User: An arginine sits on a helix of this target, a death-on-curing family toxin from Thermoleophilia, beside a patch of nonpolar side chains. How does an 80-residue minibinder meet that site?

Target: MIPRWRPTVEDYLDLAAVVLDTEHGTLARLPRAALAESAVEAPFASFGGQEAYPDLVEQAAVLVEHLVQNHPLPDGNKRAGFLMAARFLEANGRPWGPQDVERDAGLIEELAAGRVSRAAVTAWITERSG

Starting binder: MSKKEFYLRFFRRLAKRYPGEKIAKLIEAFKDESEEELFEYFVAFQAARSPFEIYLLLLVLLNKRGLDPFDDDDEEEEEQ

Modelled complex:
């Protein structure tokens, strides 16, 4: 049994720094960086030792929703949020692909606007990964 | 063939694997890049070990040219 890999806020900020062509420390010092901490922890929330989201795909949906909608970055929230979820899925044996940036960006745009349900995000991830 | 032609051929094959109008425009733009820049891109793609790393590299390059489909991202700045 292989333990599920979980991203840290440091993993996210390293990725975000690449996306924005800037430094991890610059992003980490912004007050909004606290929103990244909550977003990366949200998929793994539990109450009384019971996981709120035991399914990998649902965890990825929660992850991308929070990263895109919480705006932890001054820019690049759609790109960084999408890429973080793709990395999370791949690290857990569910690689994203085949590449289709226009299609993936289209769903992320709807997600950012609050126009899609959790079920729609989960279905998209199921179709686009694995 | 020249080194530049070799790199362009590599990227044309890459574009066939990764469909999309923005990817096609990116690869077309490589015709105007210097051989040195194309070598750097070639090395980066050769070093990539996973589908995630390929996707990341493509988005970085697309963004540099204003072709990133995620480029409508918000620009929220709170300065207190």
């Amino acid at each position: 049994m292989i333990p599920r890999w979980r991203p840290t806020v440091e993993d996210y900020l390293d990725l975000a720094a690449v996306v924005l062509d800037t430094e991890h420390g610059t992003l980490a010092r912004l007050p909004r960086a606290a929103l990244a901490e909550s977003a990366v922890e949200a998929p793994f929330a539990s109450f009384g030792g019971q996981e709120a989201y035991p399914d990998l795909v649902e965890q990825a949906a929660v992850l991308v929703e929070h990263l895109v909608q919480n705006h932890p970055l001054p820019d690049g929230n759609k790109r960084a949020g999408f890429l973080m979820a793709a990395r999370f899925l791949e690290a857990n044996g569910r690689p994203w692909g085949p590449q289709d940036v226009e299609r993936d960006a289209g769903l992320i745009e709807e997600l950012a606007a609050g126009r899609v349900s959790r079920a729609a995000v989960t279905a998209w991830i199921t179709e686009r990964s694995g | 063939m020249s080194k530049k032609e070799f790199y362009l051929r590599f990227f044309r094959r890459l574009a066939k694997r990764y469909p999309g109008e923005k990817i096609a425009k990116l690869i077309e733009a490589f015709k105007d890049e210097s051989e040195e820049e194309l070598f750097e891109y070639f090395v980066a793609f050769q070093a990539a070990r996973s589908p995630f790393e390929i996707y990341l590299l493509l988005l970085v390059l697309l963004n540099k040219r204003g072709l990133d489909p995620f480029d409508d991202d918000d620009e929220e700045e709170e300065e207190q």

Reply: The binder's fourth helix covers the target's Leu15, Phe82 and Leu83, and the acidic loop after it runs past that arginine, Arg79. All structures and binding effects here are computed, not measured, and may be mistaken. Each design is compared with the reference, the best so far. Swaps are in the binder, and the partners they touch are the target's.

User: What does Tyr18Asp do? This loop tyrosine rests against Gln99.

Reply: Computed binding is essentially unchanged, so the reference stays. Aspartate still touches Gln99 and hydrogen-bonds to the Val101 backbone, a gain perhaps offset by repulsion from Asp100.

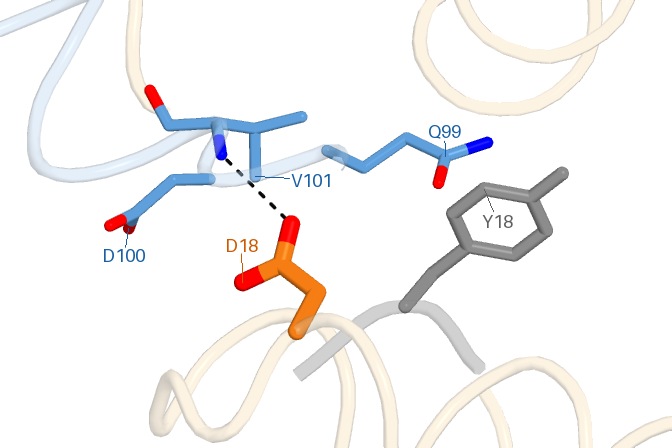
Tyr18Asp beside Gln99, Asp100 and Val101, with the old side chain gray, the new one orange and target residues blue. The close-ups each come from a single predicted structure, whose polar contacts are dashed; the text goes by what most predictions agree on, which may be fewer bonds.

User: And Phe70Glu? The ring lies in a loop, among Lys78, Arg79, Phe82, Ala105 and Ile108.

Reply: Computed binding goes down sharply, with no reliable placement for the binder. Despite the positive neighbors, this pocket probably needs a nonpolar filling.

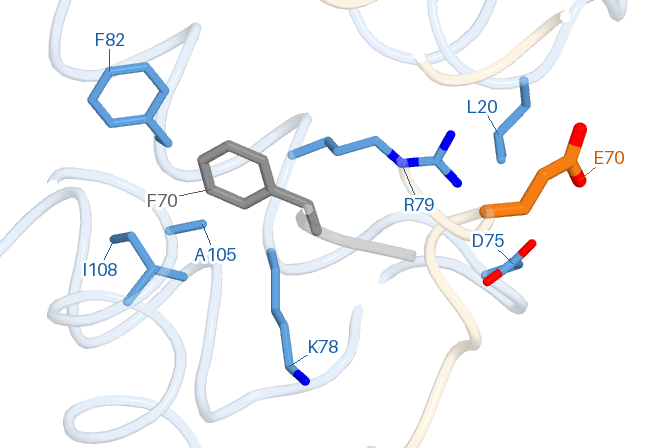
Phe70Glu overlaid on the earlier pose, near Lys78, Arg79, Phe82 and Ile108.

User: Glu77Val changes a tail residue that only grazes Arg32.

Reply: The predicted effect is negative, and the pose becomes uncertain. So faint a contact hardly explains that.

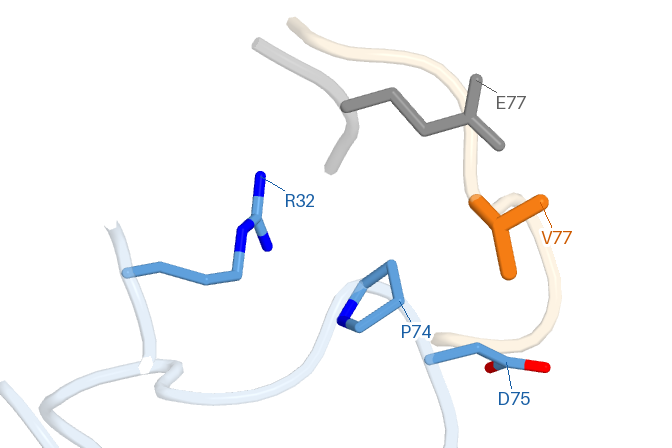
Glu77Val overlaid on the earlier pose, near Arg32, Pro74 and Asp75.

User: What about Pro69Arg/Asp72Asn? In the loop, the proline meets Val101, Glu102 and Ala105, while the aspartate brushes Lys78.

Reply: The modelled interface deteriorates badly, leaving no dependable pose. Losing proline's rigidity or aspartate's charge could be responsible.

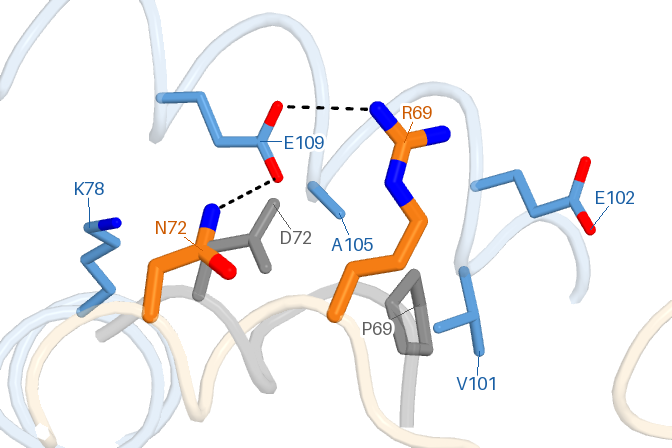
Pro69Arg/Asp72Asn with Lys78, Val101, Glu102 and Ala105.

User: Take Leu58Glu/Asp73Gln. The helix leucine has no lasting partner, and the loop aspartate hydrogen-bonds to the backbone of Gly76, Asn77 and Lys78, close to Asp75.

Reply: It scores below the reference, and its placement is unclear. Glutamine may suit that backbone less well, or glutamate may unsettle the binder's helix.

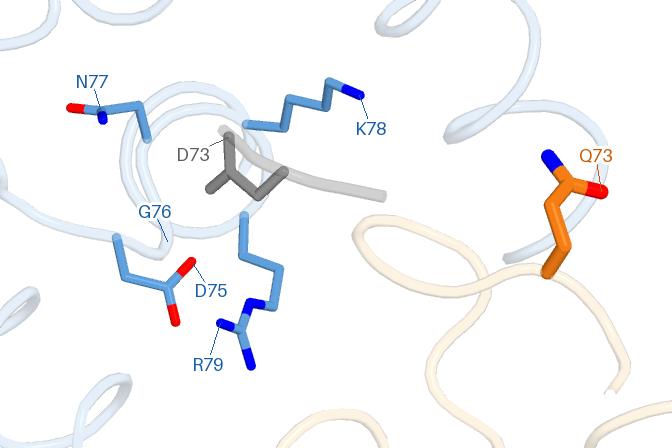
Asp73Gln overlaid on the earlier pose, along Asp75 through Arg79.

User: And Phe52Ala/Asp73Thr? Besides that same aspartate, it replaces a helix ring lying against Leu15, Leu83, Ala86 and Arg87.

Reply: Computed binding goes down, with no trustworthy pose. Alanine would leave nonpolar surface uncovered, though the swaps' shares can't be separated.

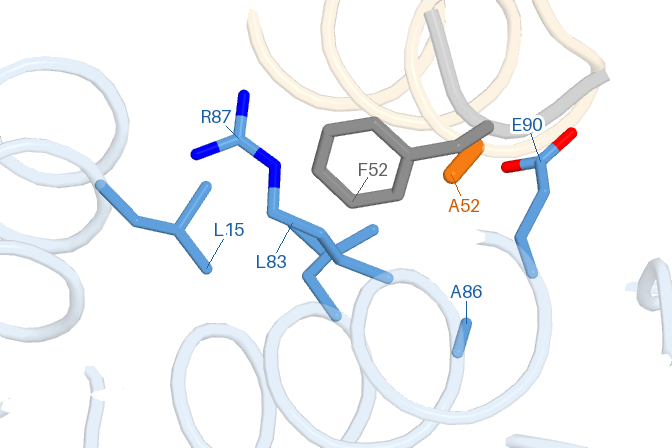
Phe52Ala with Leu15, Leu83, Ala86 and Arg87.

User: How does Tyr55Asn fare? This helix tyrosine touches Phe82, Trp96 and Val101 and hydrogen-bonds to Asp104.

Reply: The modelled interface improves greatly, making this the reference. Asparagine touches Phe82 and Pro98 and hydrogen-bonds to the Trp96 backbone. The binder's Ile54 now reaches Pro98, its Leu59 reaches Phe82, and its Ile23 forms a backbone hydrogen bond with Glu102, although its Leu56 leaves Leu15 and its Pro69 leaves Val101. The smaller side chain probably lets the helix settle more snugly.

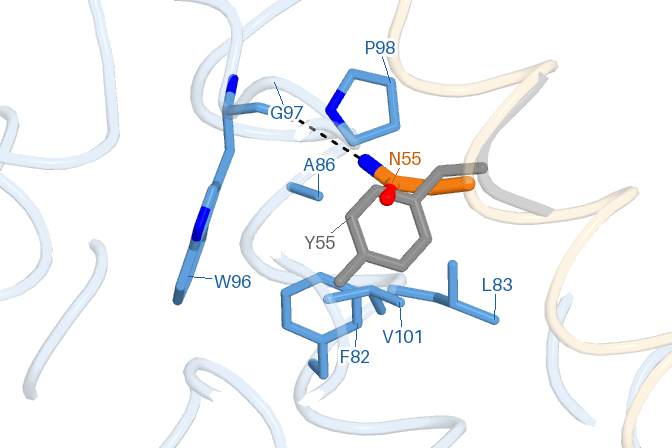
Tyr55Asn with Phe82, Trp96, Pro98 and Val101.

User: What about Phe70Ile? The phenylalanine still fills its pocket and now also makes a backbone hydrogen bond with Lys78.

Reply: The predicted effect is strongly negative, and no convincing pose emerges. Being nonpolar is apparently insufficient, as a branched chain can't mimic a flat ring.

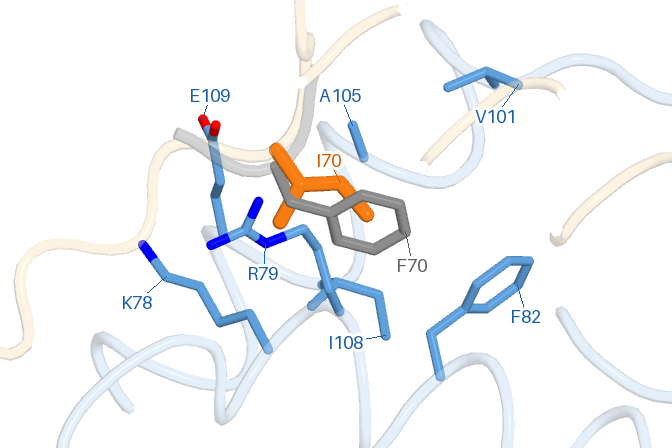
Phe70Ile with Lys78, Arg79, Phe82, Ala105 and Ile108.

User: Asn55His replaces the asparagine that sits by Phe82 and Pro98, bonded to the Trp96 backbone.

Reply: That scores far below the reference. Histidine keeps the bond and adds contact with Trp96 and Gly97, so lost contacts aren't the explanation. Like tyrosine, it may be too bulky.

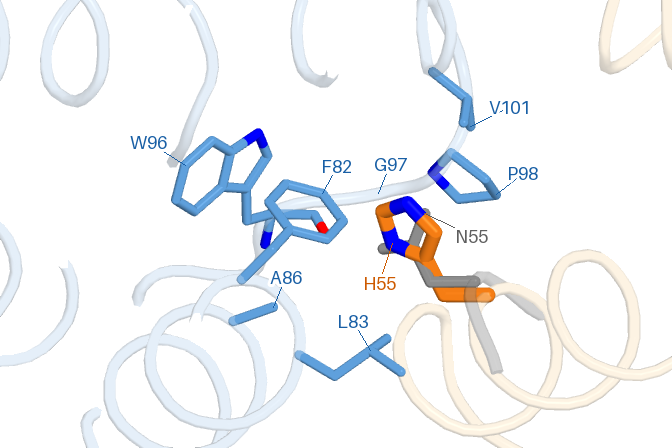
Asn55His with Phe82, Trp96, Gly97 and Pro98.

User: And Asn63Gln, at a helix position hydrogen-bonded to Arg79?

Reply: Computed binding goes down. Glutamine keeps the bond and leans on Arg79, but the binder's Phe70 loses its backbone bond to Lys78. The extra length may nudge the loop aside.

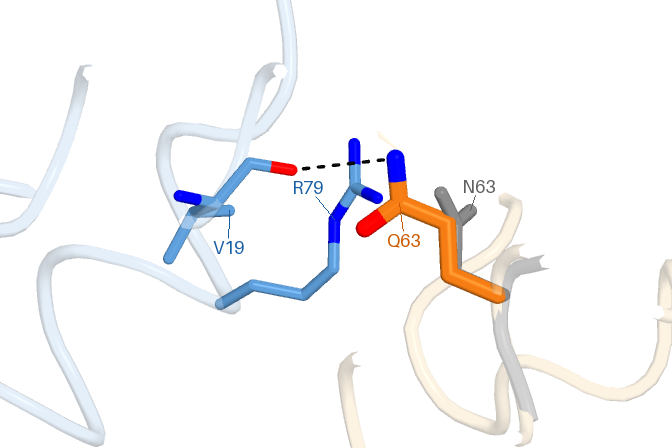
Asn63Gln with Val19 and Arg79.

User: What does Phe70Leu do in the pocket formed by Lys78, Arg79, Phe82, Ala105 and Ile108?

Reply: The modelled interface deteriorates markedly. Leucine misses Phe82 and the Lys78 hydrogen bond, and the binder's Pro69 parts from Glu102. Ring-to-ring contact with Phe82 seems important.

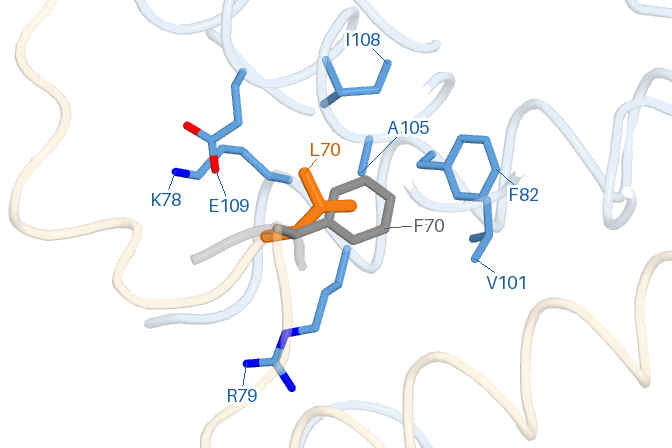
Phe70Leu with Lys78, Arg79, Phe82, Ala105 and Ile108.

User: Leu59Ile alters a helix residue nestled against Phe82, Leu83 and Val101.

Reply: Computed binding goes up, and this design becomes the reference. Isoleucine keeps those partners and adds Arg79. Branching nearer the backbone probably fits the surface better.

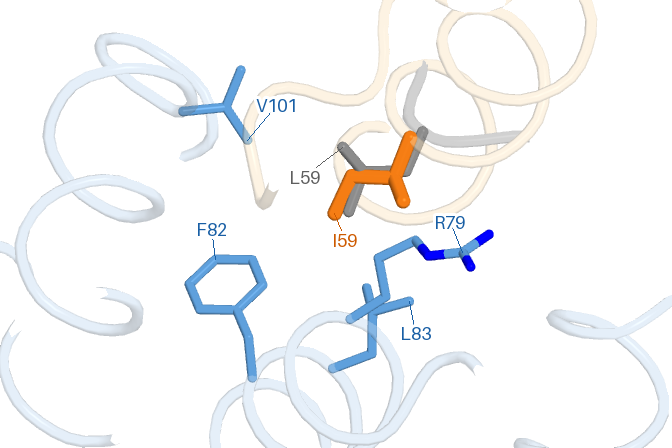
Leu59Ile with Arg79, Phe82, Leu83 and Val101.

User: What about Phe52Ala/Asn55Met? The ring covers Leu15, Leu83, Ala86 and Arg87, and the asparagine holds the Trp96 backbone.

Reply: A large negative effect is predicted. Alanine no longer reaches Leu15 or Leu83, while methionine touches Phe82 and Trp96 but gives up the hydrogen bond and Pro98. Either loss could be costly.

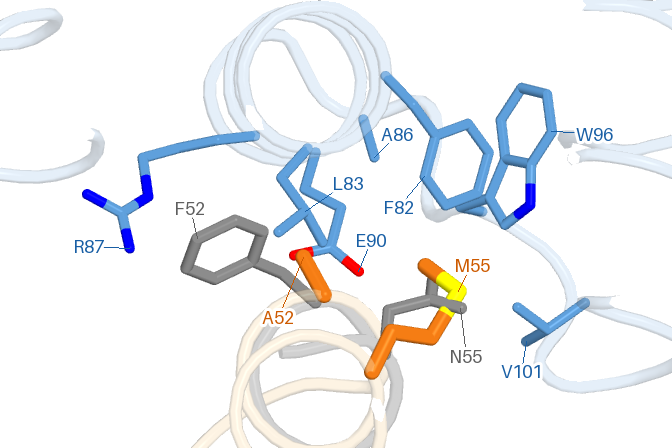
Phe52Ala/Asn55Met with Phe82, Leu83, Ala86 and Trp96.

User: And Pro51Met? The proline begins the fourth helix, against Pro95.

Reply: The design scores below the reference. Methionine shifts to Gly97 and Pro98 and makes a backbone hydrogen bond with Glu90, while the binder's Ser50 loses its own bond to Glu90. Proline may hold the helix start in better position.

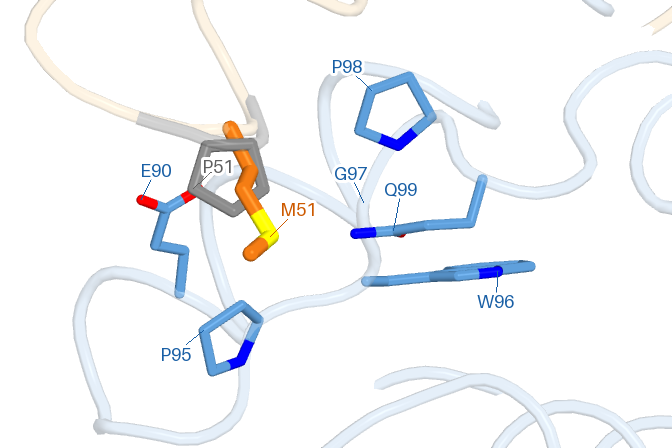
Pro51Met with Glu90, Pro95, Gly97 and Pro98.

User: Pro19Thr/Phe70Val changes a loop proline that skims Gln99, along with the ring beside Phe82.

Reply: Computed binding goes down steeply, and the pose is unresolved. Valine is the likelier cause, given the other swaps at position 70, but it isn't isolated here.

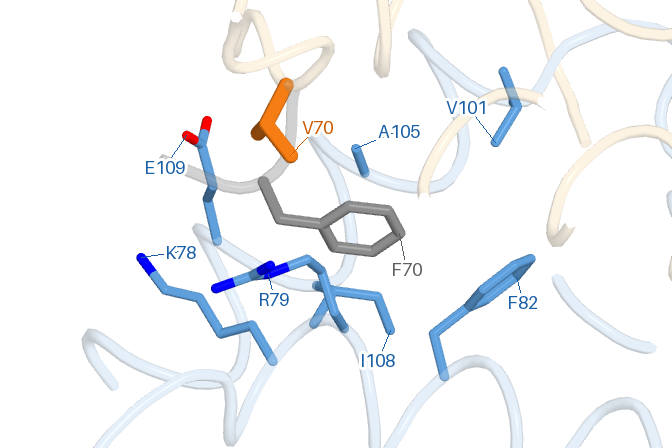
Phe70Val overlaid on the earlier pose, near Lys78, Arg79, Phe82 and Ile108.

User: How about Pro69Ile? That loop proline now touches Glu102 and Ala105.

Reply: The modelled interface deteriorates severely. Isoleucine trades Glu102 for Val101, the binder's Phe70 loses its bond to Lys78, and its Asp72 lets go of Gly76 and Asn77. Proline probably shapes the loop for its neighbors.

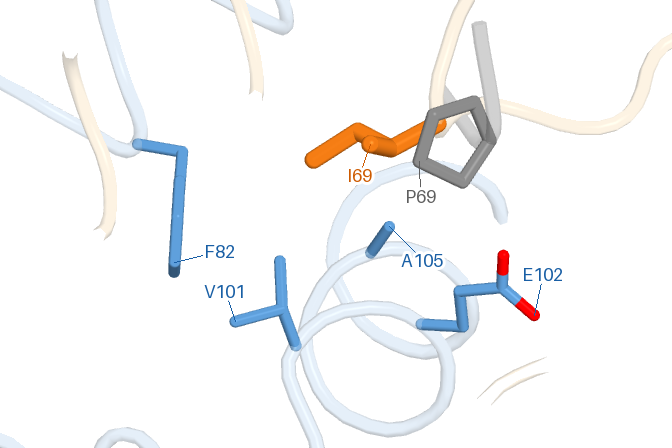
Pro69Ile with Phe82, Val101, Glu102 and Ala105.

User: And Leu56Gln/Asp72Glu? The helix leucine touches Leu83. The aspartate now hydrogen-bonds to the backbone of Asn77, Lys78 and Arg79, and forms a salt bridge with Arg79.

Reply: It scores well below the reference, with no settled pose. Glutamine puts a polar group on a greasy surface, and glutamate may be too long for the backbone bonds. Either could account for it.

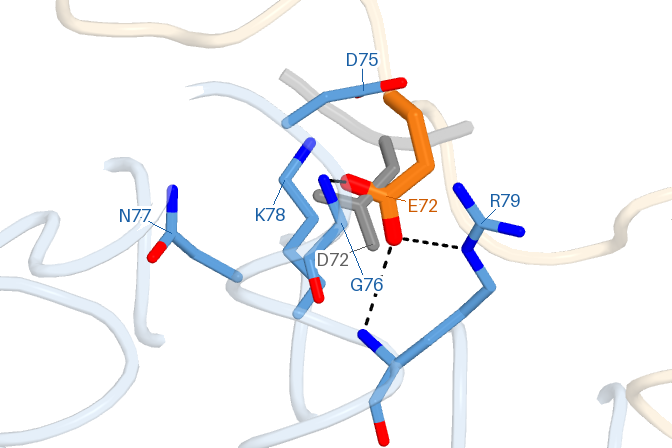
Asp72Glu along Asp75 through Arg79.

User: What does Asn63Ser/Glu79Asn do? The asparagine touches and hydrogen-bonds to the target's Arg79, while the binder's Glu79, in the tail, has no regular partner.

Reply: The predicted effect is positive, so both swaps enter the reference. Serine keeps the hydrogen bond with less bulk, and the new asparagine stays unengaged. A shorter side chain at 63 would fit the glutamine result, but neither swap can be credited alone.

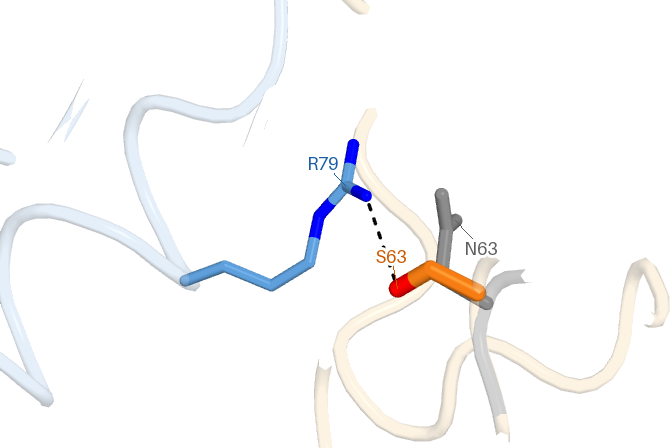
Asn63Ser with the target's Arg79.

User: Which design comes out best overall?

Reply: The one carrying Tyr55Asn/Leu59Ile/Asn63Ser/Glu79Asn, which scores far above the start and has a confidently predicted interface.

Final binder: MSKKEFYLRFFRRLAKRYPGEKIAKLIEAFKDESEEELFEYFVAFQAARSPFEINLLLIVLLSKRGLDPFDDDDEEEENQ

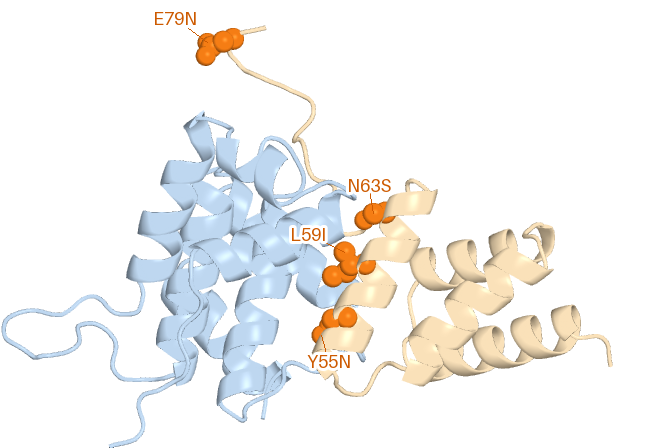
The final complex, with the target pale blue, the binder pale orange and side chains that differ from the start as orange spheres.

User: So what does this target want from a binder?

Reply: The predictions favor nonpolar cover for the target's Leu15, Phe82 and Leu83, supplied by the binder's Phe52, Leu56 and Ile59, with isoleucine preferred to leucine at 59. Position 55 suits a small polar side chain that reaches the Trp96 backbone, and 63 a short hydrogen-bonding partner for Arg79.

In the binder's loop, they favor phenylalanine at 70 against the target's Phe82, a rigid proline at 69, and probably aspartate at 72 for Arg79 and the adjoining backbone. They argue against aliphatic or charged residues at 70, bulk at 55, a longer chain at 63, and replacing the proline at 51 or 69.